The target was a UspA domain protein from the archaeon Nitrosopumilus, a member of the universal stress protein family. The site considered here took in both ends of its chain, the edge of its beta sheet and the neighbouring helices.

Target sequence: MITRKIKKIVIPYDGSIYSKHAFDMALNLAQKYNSKLILLTCIEKINGSWYGKEFSHLYQKDVKNYREKILKETSKLELISKKKKISTTTKIFVTDSIVEQILSFTKSTKADMIVMGSHGRSGIDKLILGSIANGVVQRSKIPVLVVR

Starting minibinder, 63 residues: MARRPARVVRLELDGRDVEIFFPSSSRPAYVEYDPERDELYVYVINADGELIRYPLPPARAVR

All structures and binding outcomes here came from computer prediction, and none was measured. The starting design, which could not be placed reliably on the target, served as the first lead. Each trial mutated the current lead of the binder.

## Trial 1: P58G

The predicted binding verdict on P58G was a large improvement. The binder now took up a defined pose, although G58, in a loop near its C-terminus, only grazed target K32. So slight a contact hardly explained the gain; replacing rigid proline with flexible glycine may have let the preceding segment settle. This became the current lead.

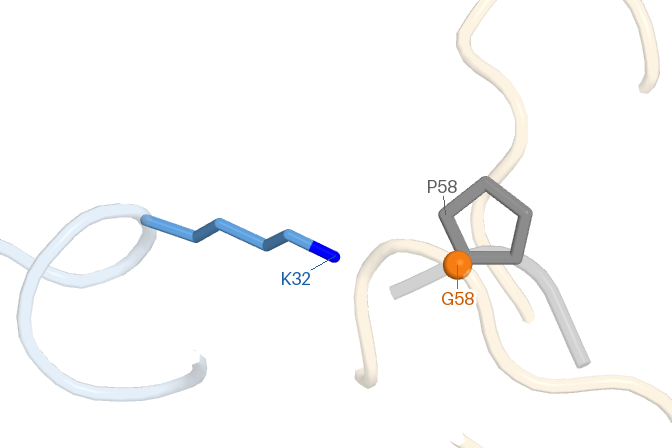
P58G near target K32, with the old side chain in gray, the new one in orange and target residues in blue. In every panel, a dashed line is a polar contact in that particular model; the text goes by what most predictions agree on, which may be fewer bonds.

## Trial 2: N46D, R53E

Modelling N46D with R53E suggested better binding. Binder position 46, in strand 5, made no lasting target contact either way. In strand 6, E53 kept the arginine's packing on target M1 and backbone hydrogen bonds to I2 and R4, but lost a hydrogen bond to T3. Added negative charge may have suited the target's basic N-terminal segment, though neither mutation was tested alone. Both were carried forward.

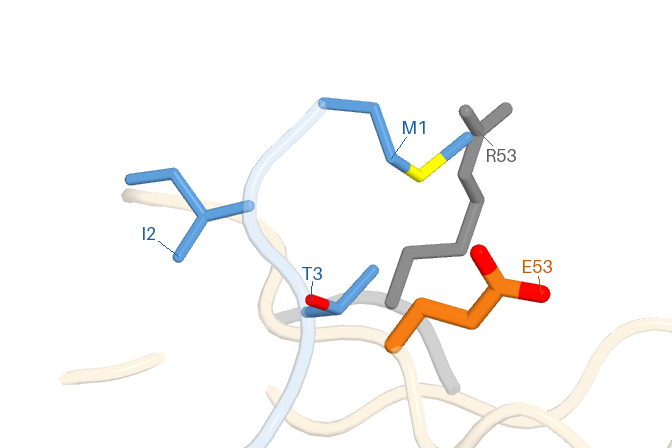
R53E beside target M1, I2 and T3, with the old binder laid onto the new pose.

## Trial 3: P55M, L56D

In this model, P55M and L56D left the binder far worse at binding. Its loop residue P55 had rested on target T3 and Y33, with a backbone hydrogen bond to Y33, whereas M55 merely brushed Y33. Binder D56 traded light hydrophobic contacts for a salt bridge with target K32, which apparently could not compensate. The lead was kept.

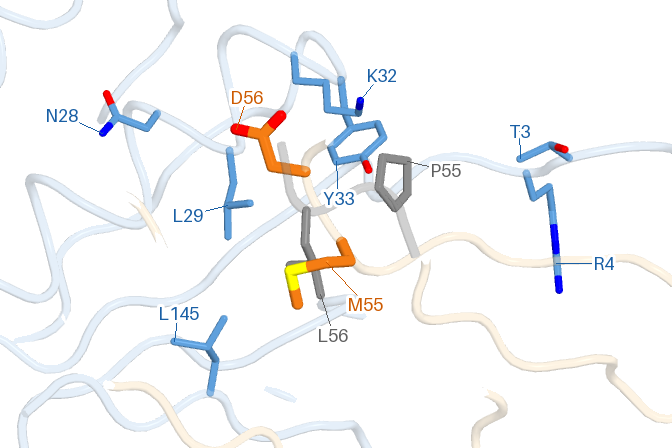
P55M and L56D among target T3, R4, N28, L29, K32, Y33 and L145.

## Trial 4: R16Q, E19T, S24E

With R16Q, E19T and S24E, the current lead was predicted to remain much the better binder. In binder strand 3, Q16 gave up contacts with target H21, V147 and R148 for packing on M25. T19 kept backbone pairing with target V146 but lost the salt bridge to R148, and loop residue E24 just reached target Q138. The damage could not be assigned to one mutation.

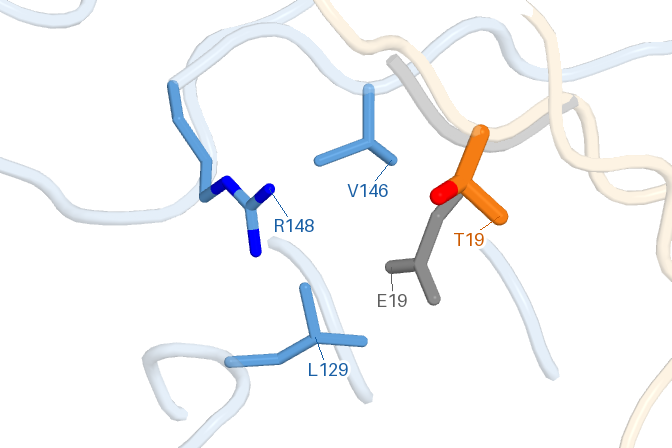
E19T beside target L129, V146 and R148.

## Trial 5: F21L, S25Q, E53I

For F21L, S25Q and E53I, the computed verdict was much poorer binding. Binder L21, in strand 3, still lay against target V137 and V146, and I53 kept the glutamate's contacts. Loop residue Q25 lost only a faint touch on target K141. These contacts explained little, though a smaller side chain at 21 or the lost charge at 53 might have mattered. The mutations were dropped.

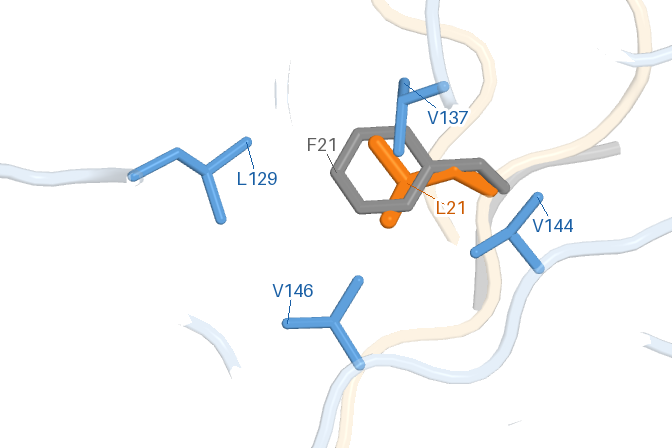
F21L among target L129, V137, V144 and V146.

## Trial 6: P23W, I52Q

Evaluating P23W with I52Q pointed to far weaker predicted binding. Binder P23 had nestled against the target loop of K141, I142 and P143, while W23 met only K141, suggesting that the bulky ring fitted poorly. In strand 6, Q52 retained contact with target I2 and R4 but offered a more polar surface. The lead stood.

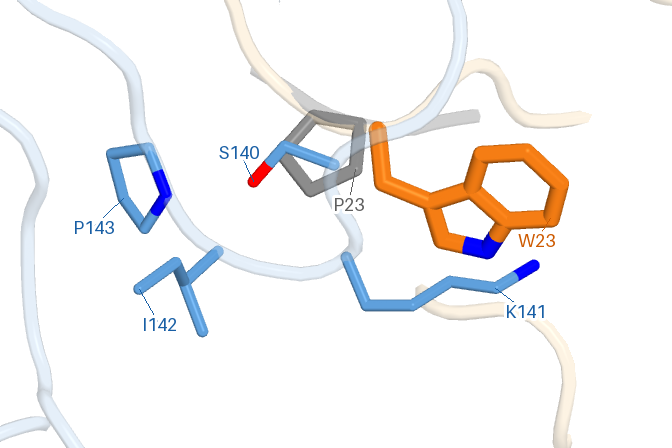
P23W beside target S140, K141, I142 and P143.

## Trial 7: F21W, E53Q, Y54W

F21W, E53Q and Y54W appeared in the model to leave the binder much worse off. Binder W21 exchanged packing on target V146 for L129, and Q53 added contacts with target T3. In the adjoining loop, W54 lost the tyrosine's packing on target M113 and hydrogen bond to R4. Either tryptophan may have been too large, and the variant was set aside.

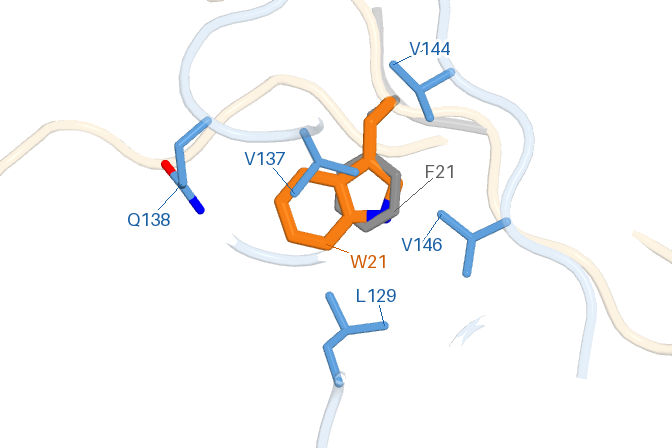
F21W among target L129, V137, Q138, V144 and V146.

## Trial 8: L13Q

Against L13Q, the current lead was expected to bind far better, and it stayed. Both side chains at this strand 2 position lay against target M25. A polar amide probably suited that greasy helix surface less well, or weakened the binder's own packing.

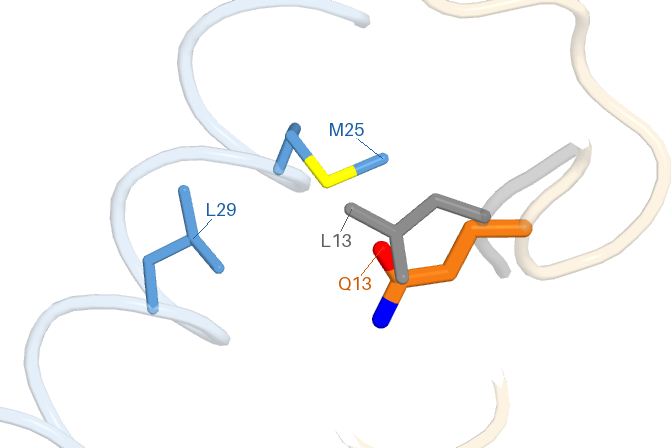
L13Q near target M25 and L29.

## Trial 9: V18L

The modelled verdict on V18L was a steep decline. Binder L18, in strand 3, kept contact with target L145 and V147 and also reached M25, so an extra contact was no guarantee of gain. Valine favours strands, and the longer leucine may have nudged the pairing out of place. V18 was retained.

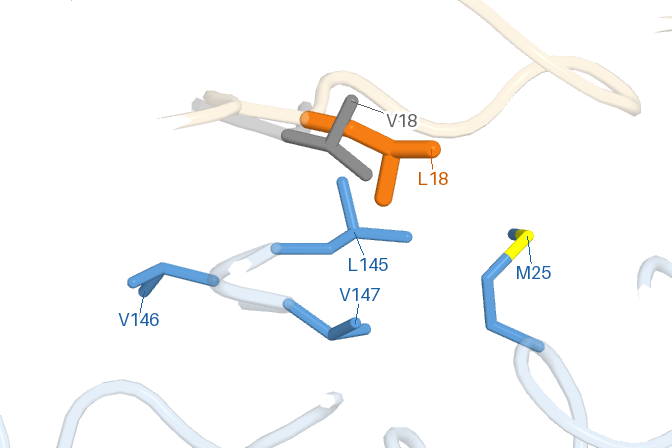
V18L against target M25, L145, V146 and V147.

## Trial 10: D17M, F21W, Y54Q

Modelling D17M, F21W and Y54Q suggested far poorer binding. Binder M17 kept its backbone hydrogen bond to target R148, and W21 shifted as before. Y54 had packed against target R4, I6, M113 and P143, but Q54 only skimmed P143. Losing that aromatic contact was a plausible cause, though not an isolated one. None was kept.

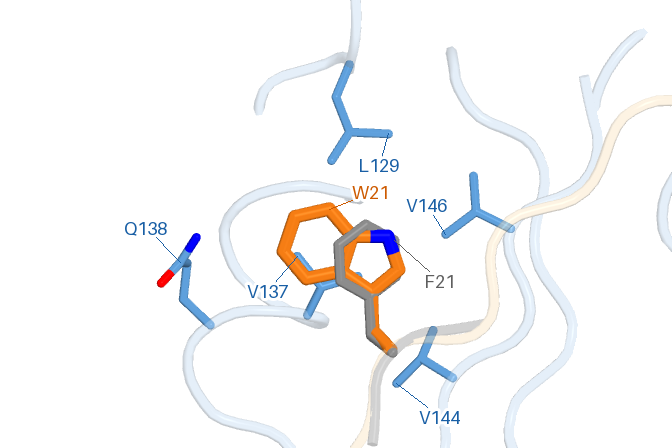
F21W with target L129, V137, Q138, V144 and V146.

## Trial 11: R16E, I20L, E39V

In the prediction, R16E, I20L and E39V left binding about the same. Binder E16 still hydrogen-bonded to target H21, L20 still packed on target L145, and position 39 stayed clear of the target. The bonds from binder D17 to target R148 and binder Y54 to target R4 disappeared, suggesting that neither was essential. The lead did not change.

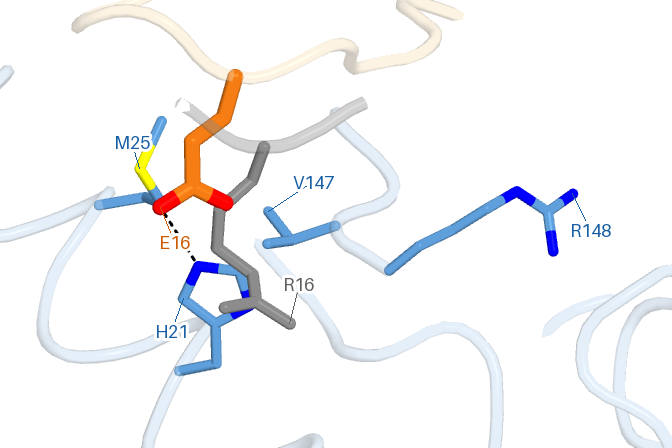
R16E near target H21, M25, V147 and R148.

## Trial 12: L51R

L51R was predicted roughly to match the current lead, which stayed in place. In binder strand 6, a glancing contact with target I2 became a backbone hydrogen bond. Such bonds need no particular side chain, which may explain the tolerance.

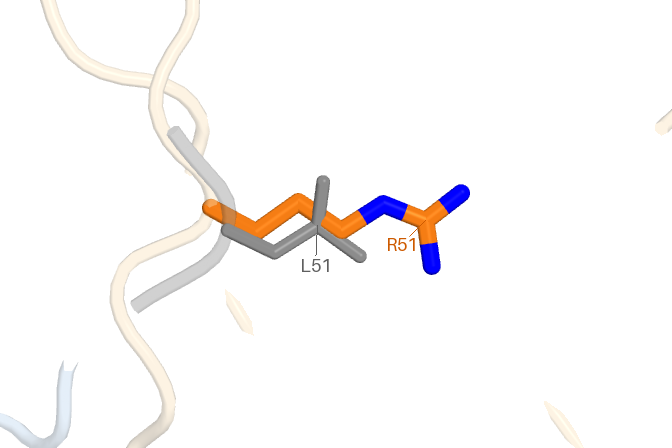
L51R, with no target residue close enough to be drawn.

## Trial 13: E53D

For E53D, the predicted verdict was worse binding. Binder D53 preserved the charge and the backbone bonds to target I2 and R4, but no longer packed on M1. Aspartate's shorter reach and lower preference for strands could both have contributed. Glutamate remained.

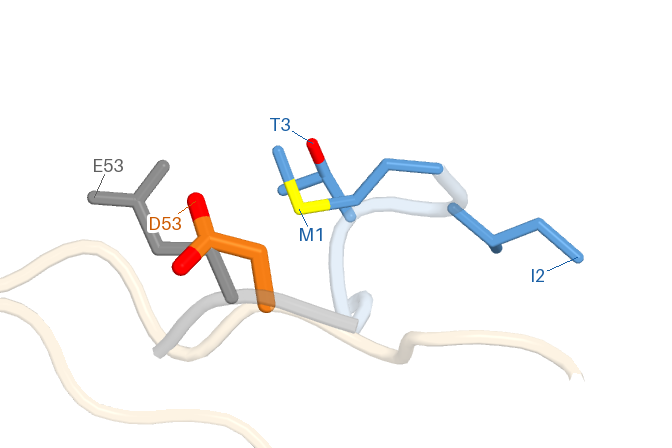
E53D beside target M1, I2 and T3.

## Trial 14: F22M

Assessing F22M suggested a severe loss of predicted binding. Binder F22, just past strand 3, had packed on target P143; with methionine, no reliable pose emerged at all. Aromatic rings stack well on proline, and this one may also have supported the binder's fold. The mutation was discarded.

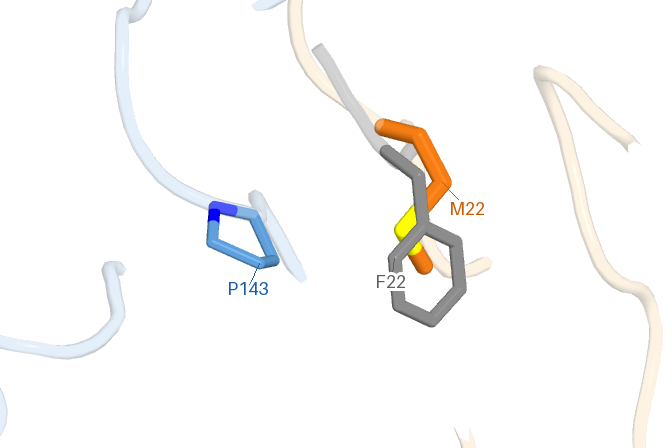
F22M beside target P143.

## Trial 15: V44A

In this model, V44A left the binder far worse at binding. Binder V44, in strand 5, had only brushed target R4, and alanine lost that touch, while binder Y54 came off target I6. The effect was probably indirect, through weaker support for the binding surface. The lead was kept.

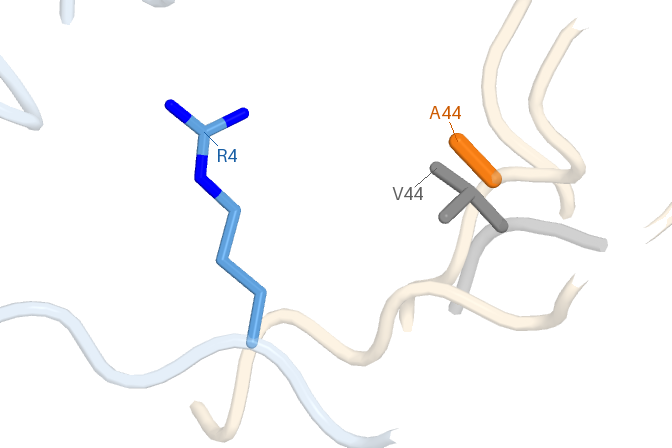
V44A near target R4.

## Trial 16: D14A, R16E

With D14A and R16E, the current lead was computed to stay far ahead. Binder A14, in a loop, kept packing on target M25 but lost the hydrogen bond to N28, and E16 contacted only target M25. R16E had been tolerated in trial 11, which cast suspicion on D14A, although the accompanying mutations differed.

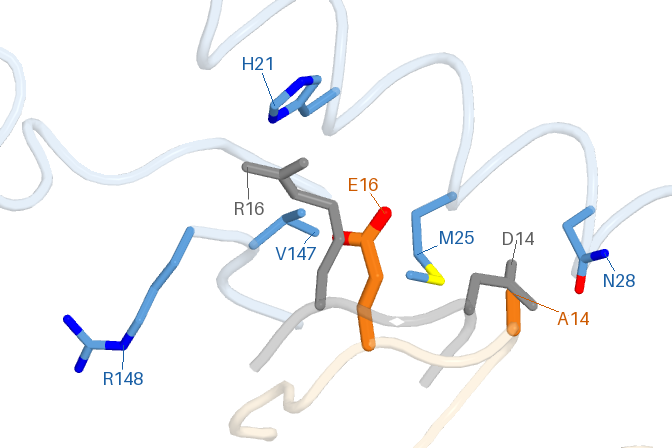
R16E and D14A among target H21, M25, N28, V147 and R148.

## Trial 17: R16Q, E19T, V44L

The predicted verdict on R16Q, E19T and V44L was improved binding. Binder Q16 and T19 behaved as in trial 4, L44 only grazed target R4, and binder D14 swapped its bond to target N28 for a salt bridge with K32. The contrast with trial 4 implied that adding V44L, omitting S24E, or both made the difference. Leucine may have filled out the binder's packing where alanine fell short. All three were carried forward.

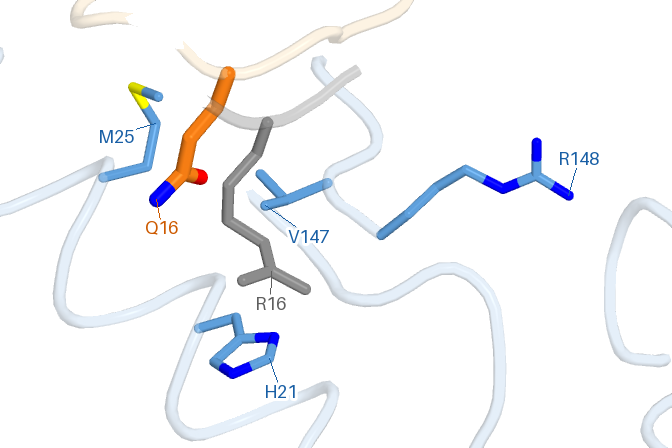
R16Q near target H21, M25, V147 and R148.

## The resulting design

The best design came from trial 17 and carried R16Q, E19T, V44L, N46D, R53E and P58G. It had a confidently modelled interface and was predicted to bind far better than the start.

Final sequence: MARRPARVVRLELDGQDVTIFFPSSSRPAYVEYDPERDELYVYLIDADGELIEYPLPGARAVR

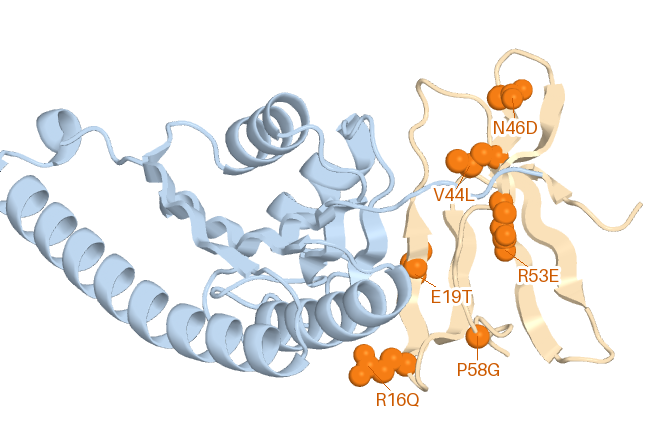
The whole final complex, with the target pale blue, the binder pale orange and side chains that differ from the start as orange spheres.

The predictions favoured a binder that paired backbones with both ends of the target: binder T19 and F21 with target V146 and V144, and binder E53 with target I2 and R4. Closely fitting hydrophobic side chains surrounded these bonds. They were leucine at binder position 13 against target M25, valine at 18 against L145 and V147, and phenylalanine at 21 against V137 and V146. Binder F22 and P23 covered target P143, Y54 lay on R4, I6 and M113, and P55 rested on Y33.

The models also favoured glycine at binder position 58, glutamate over aspartate at 53, a substantial aliphatic residue at 44 and, less certainly, aspartate at 14 near target K32. Positions 16 and 51 were more accommodating. The changes to avoid were a polar residue at 13, a longer one at 18, loss of the ring at 22 and shrinking 44. Replacements at 21, 23, 54 and 55 also fared badly in the predictions, though only in combination with other mutations.